The target is a CHAD domain-containing protein. The site considered here lies on its helices and presents a mixture of nonpolar, polar and charged side chains to a 63-residue minibinder.

Target sequence: MHYTKNSIGNYQSGVEVMFRNSIHQHAIKETVTKYGYSEELLRKIYDLNSDLLKVVESAKLAKHKKAEVFKKKNDLLTSVKKEYMRHVKLARIVLGNNIMAEEALVLNGARARTHKEFVFQMTVFVSNLLKNKEWLEALGVFNIKQENIKGLENHLSDYARLSELCLEAQGEVKRLTTLKKKMLTEIQSYVSDYVKVVRIAFEEKPKLLMSLGIRVKE

Starting binder sequence: SSSEERRRRKELIDKHVAFLKEQGADPKIIADFARKATAAKSKLEIIYIFIVTVDLVDALNKQ

A model of the two together, with the target as the first chain:
Amino acid sequence: MHYTKNSIGNYQSGVEVMFRNSIHQHAIKETVTKYGYSEELLRKIYDLNSDLLKVVESAKLAKHKKAEVFKKKNDLLTSVKKEYMRHVKLARIVLGNNIMAEEALVLNGARARTHKEFVFQMTVFVSNLLKNKEWLEALGVFNIKQENIKGLENHLSDYARLSELCLEAQGEVKRLTTLKKKMLTEIQSYVSDYVKVVRIAFEEKPKLLMSLGIRVKE
Amino acid sequence: SSSEERRRRKELIDKHVAFLKEQGADPKIIADFARKATAAKSKLEIIYIFIVTVDLVDALNKQ
Repeated sequence: MHYTKNSIGNYQSGVEVMFRNSIHQHAIKETVTKYGYSEELLRKIYDLNSDLLKVVESAKLAKHKKAEVFKKKNDLLTSVKKEYMRHVKLARIVLGNNIMAEEALVLNGARARTHKEFVFQMTVFVSNLLKNKEWLEALGVFNIKQENIKGLENHLSDYARLSELCLEAQGEVKRLTTLKKKMLTEIQSYVSDYVKVVRIAFEEKPKLLMSLGIRVKE
Repeated sequence: SSSEERRRRKELIDKHVAFLKEQGADPKIIADFARKATAAKSKLEIIYIFIVTVDLVDALNKQ
């Protein structure tokens, strides 16, 4: 019976030992060759397992990259929300009694609960403020100028770019996880057949089975 | 809006459509994005519609 402890790392280490010992222990290699397991085939399986290790490592790195990009996206949104709220509060002071500005800039009331609706409110504020010179000039008393509002617009564009990077990072994690599962299925098929053969071949030689990581107790 | 402004918005929409196609998004979602973005009256509205569309694609990919 081969190693199946549920950790891909532990399984992969067991397969590495199994085929390394099959290639390099003369007594094992000579016997399994008689059952069709040439050195060429044993090395092929060993190399396939080594390639799986590379994919597992790449998948781990992809998961770390995903976490990093999502943190950047969340940190940017927090910063943009803070900047936006500062402008809204100051706009309430100078434009809160202007019915047209209050409605167009959505100055009053609670901010939206969802990220989507909050981004929409920020978008409306920025777009309508940039279209109205008089309202933008009113904010000038607080040293809030066109470049500050365009700065907020640029941060919304940065957020959209980070949203792209997040989707790409999720896709890469899914691609590598799928590849990992496919390769693991192929390796398990090879190992399952090999374990059946070596249990027959070494029925009378439990020490050799144990060197392959195969349990020999009933 | 001016014809130059309409051309710039069209280029932005086309770039976003290409990105969504590259990510394998459902063609119906891409078509809905393109329709809403074409009706938008500013670059910033297109950016907002894109953010919403990306969030939808992300949510569907997790199902």

All structures and changes in binding described here are computed, not measured. Each variant is built on and compared with the current lead, which is initially the starting design.

## Variant 1: F50Y+I51V

With F50Y+I51V, both in binder helix 3, predicted binding is greatly reduced. In the current lead, Phe50 lies against target Glu164, and Ile51 against target Tyr159 and Ala160. The edits add a hydroxyl to the ring and remove a methyl group next door. Either could spoil a close fit, but the variant cannot be placed reliably on the target, and the two effects are not separated.

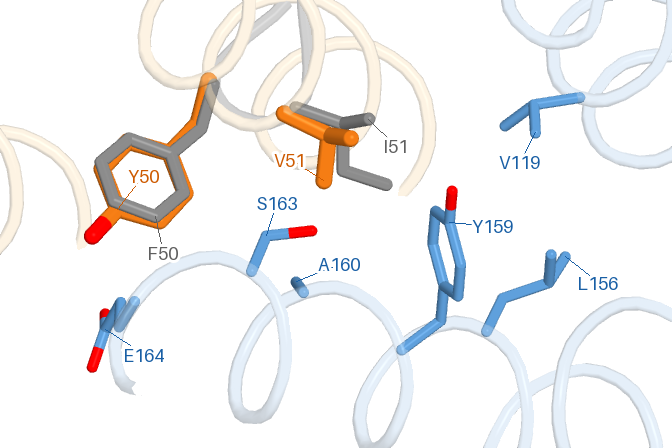
F50Y+I51V is laid onto the earlier pose near target Tyr159, Ala160 and Glu164, with old side chains gray, new ones orange and target residues blue. Only one of the repeated predictions is pictured each time, with dashes for its possible hydrogen bonds; the discussion ignores those that don't recur across predictions.

## Variant 2: L44Y

The helix 3 edit L44Y sharply reduces predicted binding. Binder Leu44 sits among target Thr123, Val126, Ser127, Glu153 and Leu156, whereas the tyrosine variant yields no dependable complex. The larger, rigid ring probably does not fit the space that leucine occupies.

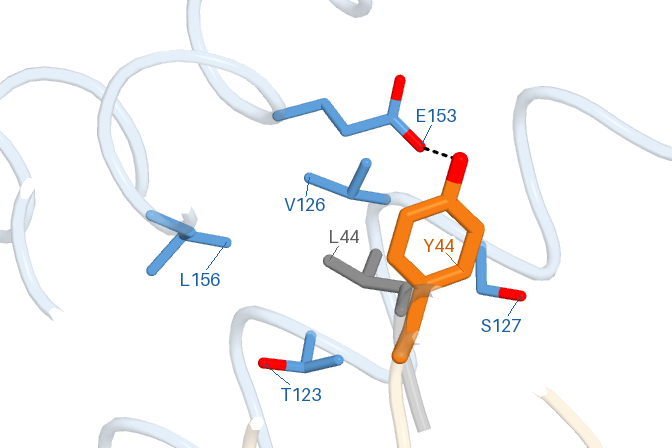
L44Y is shown with target Thr123, Val126, Ser127, Glu153 and Leu156.

## Variant 3: Y48L+D58A

Predicted binding is essentially unchanged by Y48L+D58A in helix 3, and the pair is not kept. Binder Tyr48 covers target Lys116, Val119 and Phe120; leucine retains the nonpolar partners and exchanges Lys116 for Thr123. Binder Asp58 hydrogen-bonds to target Gln170, and alanine still does so through its backbone. Neither the ring nor the carboxylate appears essential, although opposing effects could cancel.

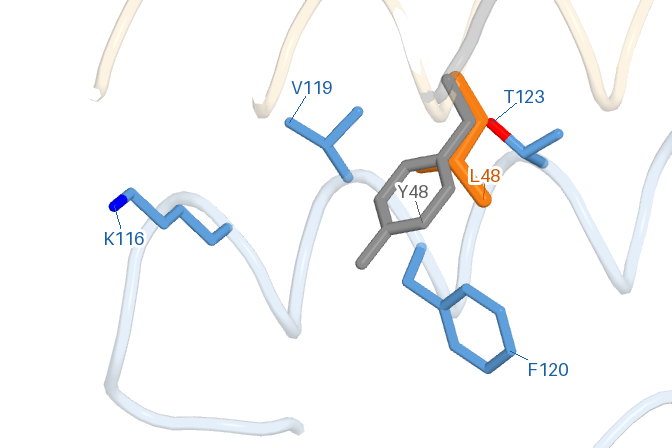
Y48L is shown with target Lys116, Val119, Phe120 and Thr123.

## Variant 4: I13T+K62N

Combining I13T in helix 1 with K62N in helix 3 improves predicted binding. Binder residue 13 has no persistent target contact as isoleucine or threonine, and residue 62 only grazes target Gln170 as lysine or asparagine. One edit makes a side chain more polar and the other removes a positive charge, but the contacts do not explain the gain. Both are carried forward in the current lead.

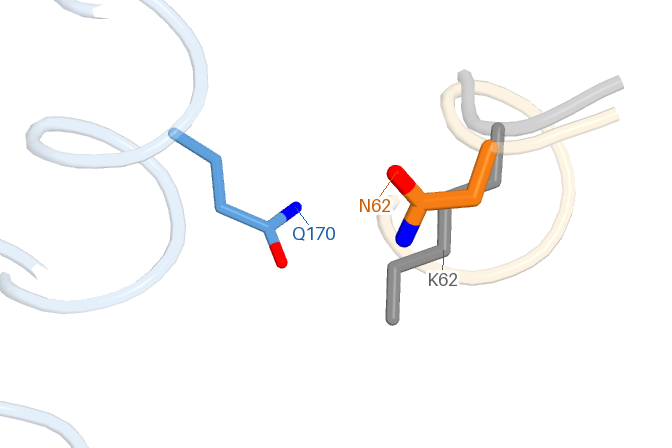
K62N is shown with target Gln170.

## Variant 5: Y48F+V52D

For Y48F+V52D in helix 3, predicted binding is reduced. Binder Phe48 meets target Val119 and Phe120 just as tyrosine does. Binder Asp52 keeps valine's contact with target Lys116 and adds a salt bridge to it. That ion pair may not repay the cost of stripping water from a carboxylate, and aspartate is a poor helix former, though the missing hydroxyl at position 48 could also contribute.

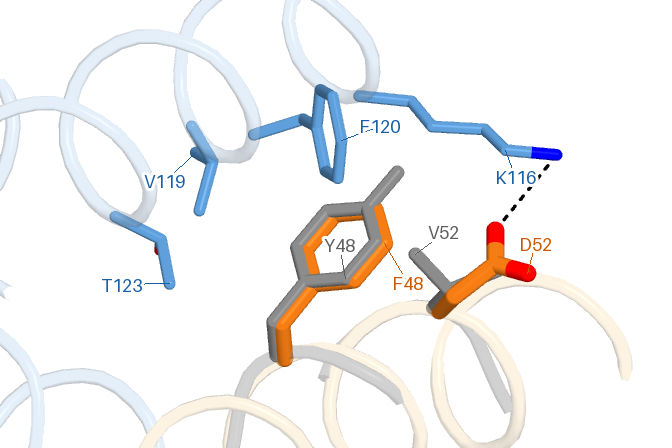
Y48F+V52D is shown with target Lys116, Val119, Phe120 and Thr123.

## Variant 6: Q23K

Q23K, in helix 1, greatly reduces predicted binding. Binder Gln23 rests against target Leu167 and Glu168, and with lysine no reliable binding arrangement emerges. A nearby target glutamate is thus no guarantee that a positive charge helps. The neutral amide may be easier to accommodate beside the target's leucine.

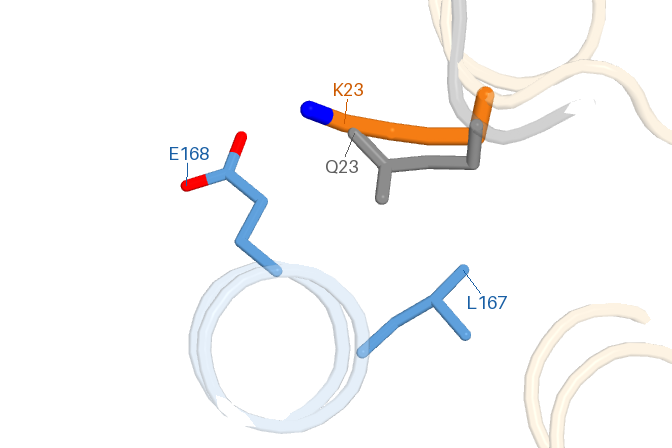
Q23K is shown with target Leu167 and Glu168.

## Variant 7: I46V+A59Y

The helix 3 pair I46V+A59Y improves predicted binding and joins the current lead. Neither position makes lasting contact with the target before or after the change. Elsewhere, binder Tyr48 gains contact with target Lys116, while binder Leu44 loses target Thr123. The smaller valine and bulkier tyrosine may subtly alter how the helix sits, but no direct contact accounts for the result, and neither edit can be credited alone.

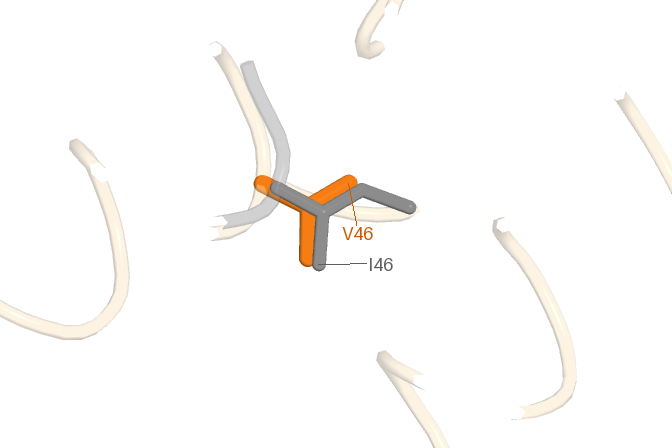
I46V is shown, with no target residue close enough to be drawn.

## Variant 8: L44N+I51F

Predicted binding is strongly reduced by L44N+I51F in helix 3. In the current lead, Leu44 contacts target Val126, Ser127, Glu153 and Leu156, and Ile51 contacts target Tyr159 and Ala160. The variant's placement is too uncertain to assign new contacts. Asparagine gives up nonpolar surface and phenylalanine may crowd the target helix, but this variant alone cannot apportion the loss.

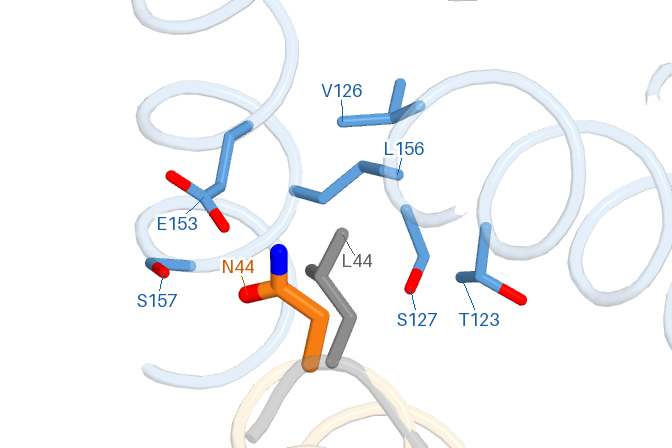
L44N is laid onto the earlier pose near target Val126, Ser127, Glu153 and Leu156.

## Variant 9: Y48K

With Y48K in helix 3, predicted binding is reduced. Binder Tyr48 lies across target Lys116, Val119 and Phe120. The variant adopts a different pose, in which Lys48 hydrogen-bonds to target Ser157 and rests against Ser157 and Ala160. A positive side chain plausibly suits the original patch poorly, since that surface is nonpolar and bordered by another lysine.

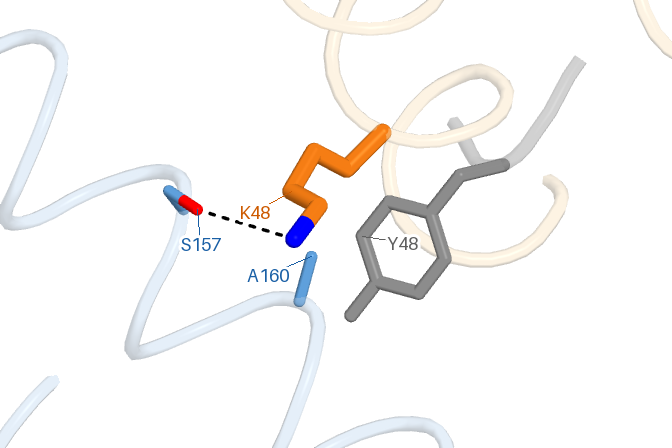
Y48K is shown near target Ser157 and Ala160, with the old binder laid onto the new pose.

## Variant 10: F19S+Q23R

Together, the helix 1 edits F19S+Q23R greatly reduce predicted binding. Binder Phe19 spans target Glu164, Leu167 and Glu168, whereas serine offers only a hydrogen bond to Glu164. Binder Arg23 retains glutamine's partners, reaches target Glu164 and forms a salt bridge with Glu168; binder Leu44 also regains target Thr123. The new polar bonds probably cannot replace the ring's broad surface, although a positive charge at position 23 may itself be costly, as Q23K suggests.

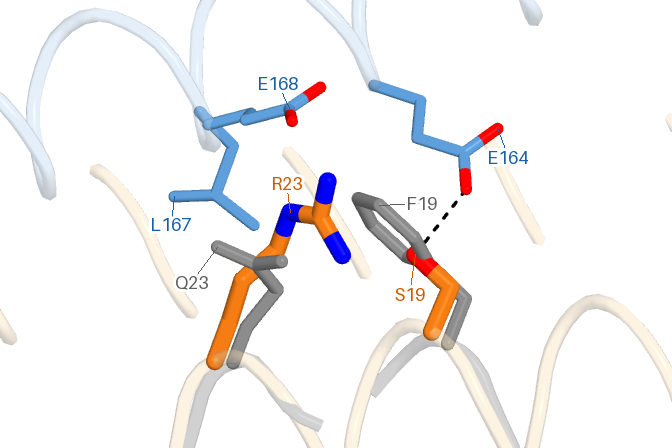
F19S+Q23R is shown with target Glu164, Leu167 and Glu168.

## Variant 11: D58I

D58I, in helix 3, greatly improves predicted binding. Binder Asp58 only hydrogen-bonds to target Gln170, while isoleucine nestles against target Phe70, Cys166, Leu167 and Gln170 and bonds to Gln170 through its backbone. Binder Asn61 also gains contact and a hydrogen bond with target Gln170, and binder Leu44 recovers target Thr123.

The branched hydrocarbon appears to fill a largely nonpolar patch that aspartate leaves unused. Alanine brings no such gain when paired with Y48L, suggesting that added surface matters beyond removal of the charge. D58I is carried forward.

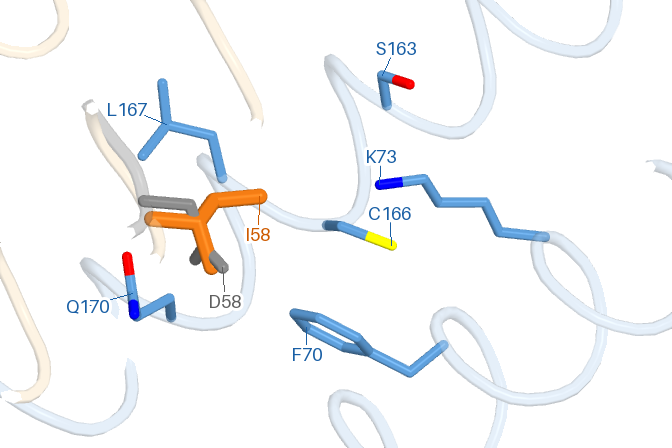
D58I is shown with target Phe70, Cys166, Leu167 and Gln170.

## Variant 12: Q23H+L44R

Q23H+L44R, in helices 1 and 3, leaves predicted binding greatly reduced. Binder His23 preserves glutamine's contacts with target Leu167 and Glu168. Binder Arg44 forms a hydrogen bond to target Ser127 and a salt bridge to Glu153, but gives up leucine's contacts with Thr123, Val126 and Leu156. Poor fit of the long, charged arginine is the likelier cause, though histidine is not tested separately.

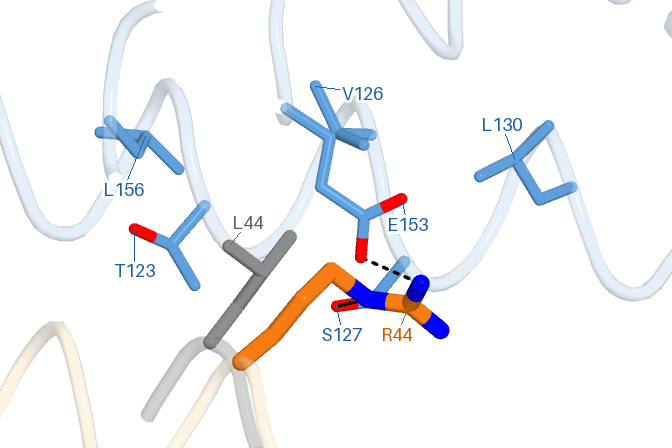
L44R is shown with target Thr123, Val126, Ser127, Glu153 and Leu156.

## Variant 13: K41E

After the loop edit K41E, predicted binding is about the same, and the current lead stands. Binder Lys41 only brushes target Lys131, and glutamate finds no steady partner despite its complementary charge. A hydrogen bond appears between binder Asp55 and target His115 without evident benefit. Position 41 seems too peripheral for its charge to matter much.

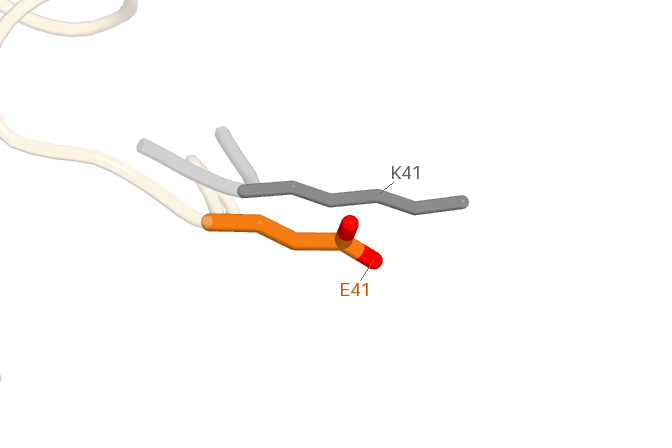
K41E is shown, with no target residue near enough to be drawn.

## Variant 14: V52M

V52M in helix 3 leaves predicted binding effectively unchanged and is not adopted. Binder Val52 touches target Lys116, and methionine extends to Val119 as well. The extra contact may be offset by the cost of ordering a more flexible side chain.

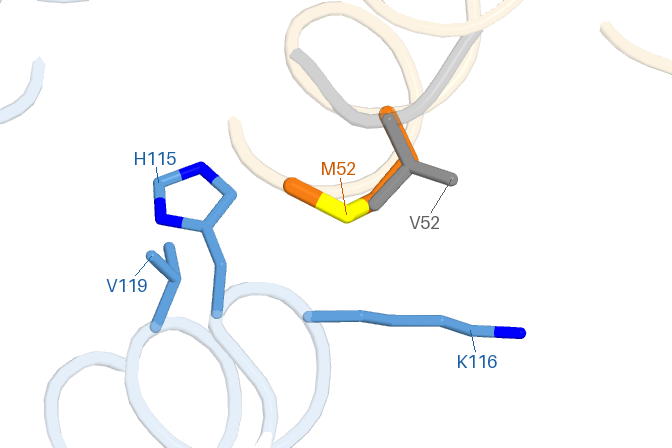
V52M is shown with target His115, Lys116 and Val119.

## Variant 15: L44N+N61H

With L44N+N61H in helix 3, predicted binding is roughly unchanged, so the current lead is retained. Binder Asn44 loses leucine's contacts with target Thr123 and Val126, but stays against Glu153 and Leu156 and hydrogen-bonds to Ser127 and Glu153. Binder His61 only skims target Leu167, Gln170 and Lys174, and the hydrogen bonds from binder residues 61 and 62 to Gln170 disappear.

Asparagine is close to leucine in size and may compensate through polar bonds. This points toward I51F as the main liability in variant 8, although the backgrounds differ.

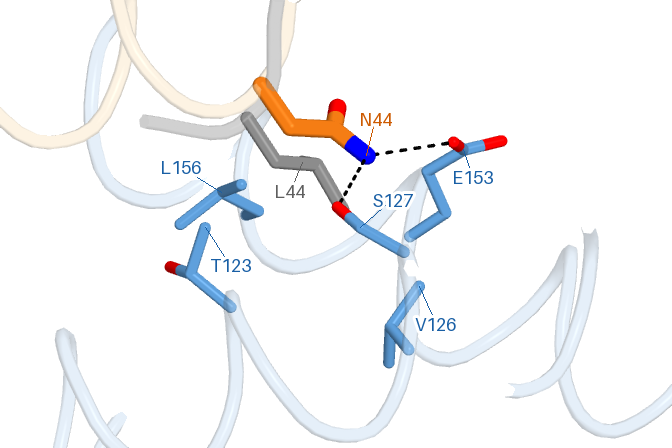
L44N is shown with target Thr123, Val126, Ser127, Glu153 and Leu156.

## Variant 16: F19M

The helix 1 edit F19M reduces predicted binding. Methionine keeps phenylalanine's contacts with target Glu164 and Leu167 but loses Glu168, and a new hydrogen bond from binder Asp55 to target His115 does not make up the difference. As with serine in variant 10, the replacement seems to cover this part of the target less well than a flat ring.

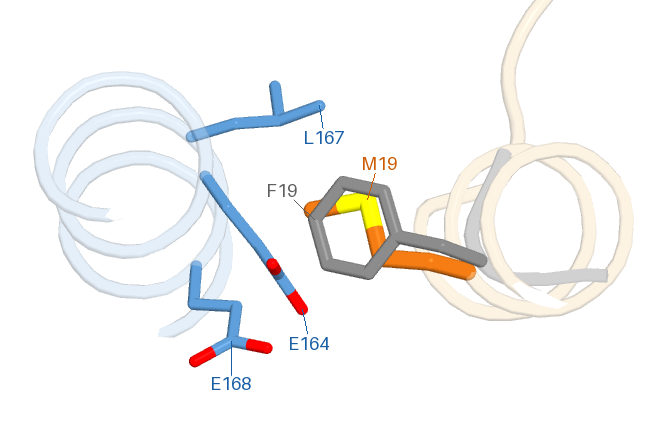
F19M is shown with target Glu164, Leu167 and Glu168.

## Variant 17: L44K+N61E

Predicted binding is sharply reduced with L44K+N61E in helix 3, and the binder docks differently. Of leucine's partners, binder Lys44 retains only target Glu153, and it hydrogen-bonds to target Asn154. Binder residue 61 leaves target Gln170 and, as glutamate, forms a salt bridge with target Lys116. Either new charge could disfavor the original arrangement, and the loss of nonpolar contacts at position 44 resembles that seen with arginine.

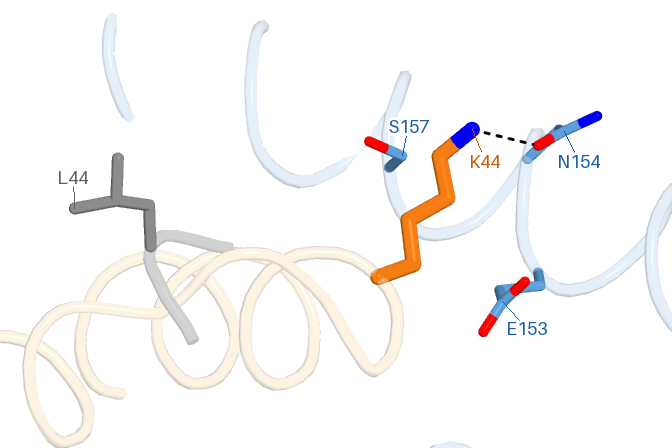
L44K is shown near target Glu153, Asn154 and Ser157, with the old binder laid onto the new pose.

## Variant 18: E5K+D55V

E5K+D55V, in helices 1 and 3, greatly reduces predicted binding. Binder Glu5 has no stable target contact, whereas binder Asp55 forms a salt bridge with target Lys73 that valine cannot make. Losing this pairing is the simplest explanation, but the variant has no trustworthy modelled position, and an effect of E5K is not excluded.

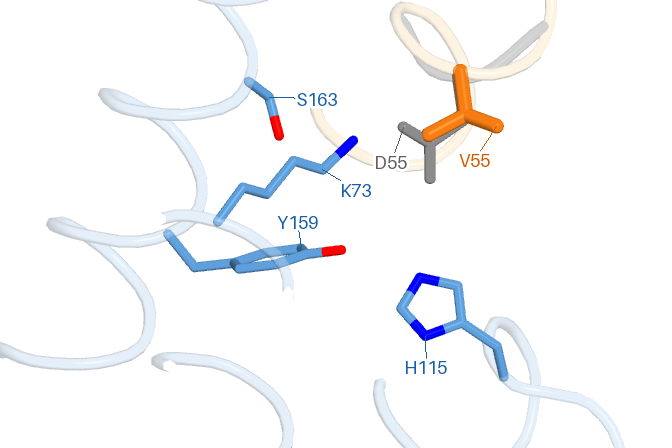
D55V is laid onto the earlier pose near target Lys73, His115, Tyr159 and Ser163.

## Final design

The best design overall is variant 11, which carries I13T+I46V+D58I+A59Y+K62N. Its predicted binding is greatly improved over the start, and its interface is modelled with confidence.

Final binder sequence: SSSEERRRRKELTDKHVAFLKEQGADPKIIADFARKATAAKSKLEVIYIFIVTVDLVIYLNNQ

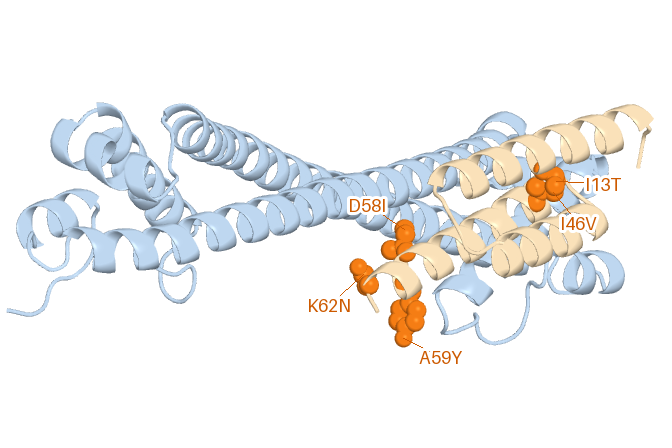
The final complex is shown with the target pale blue, the binder pale orange and side chains that differ from the start as orange spheres.

The predictions favor an interface carried by binder helix 3 and supported by helix 1. The clearest preference is for a branched nonpolar side chain at position 58, where isoleucine meets target Phe70, Cys166 and Leu167. Helix 1 is best served by aromatic Phe19 and neutral Gln23 against target Leu167 and Glu168. Binder position 44 favors a medium-sized, uncharged residue that reaches target Leu156, and position 48 an aromatic or aliphatic one over target Val119 and Phe120. Valine and methionine serve about equally at binder position 52.

Paired edits suggest, less directly, keeping binder Phe50, Ile51 and the Asp55 salt bridge to target Lys73. Binder Val54 and Val57 also contact target Leu167 but are untested, while the hydrogen bonds from binder Asn61 and Asn62 to target Gln170 appear dispensable. The pairs I13T+K62N and I46V+A59Y are favored for reasons the contacts leave open.

The predictions disfavor tyrosine at binder position 44, lysine at 23 or 48, and loss of the ring at 19. Long charged residues at 44, phenylalanine at 51 and aspartate at 52 are probably also best avoided. On this target, a new salt bridge is no assurance of better predicted binding, especially when it comes at the expense of nonpolar contact.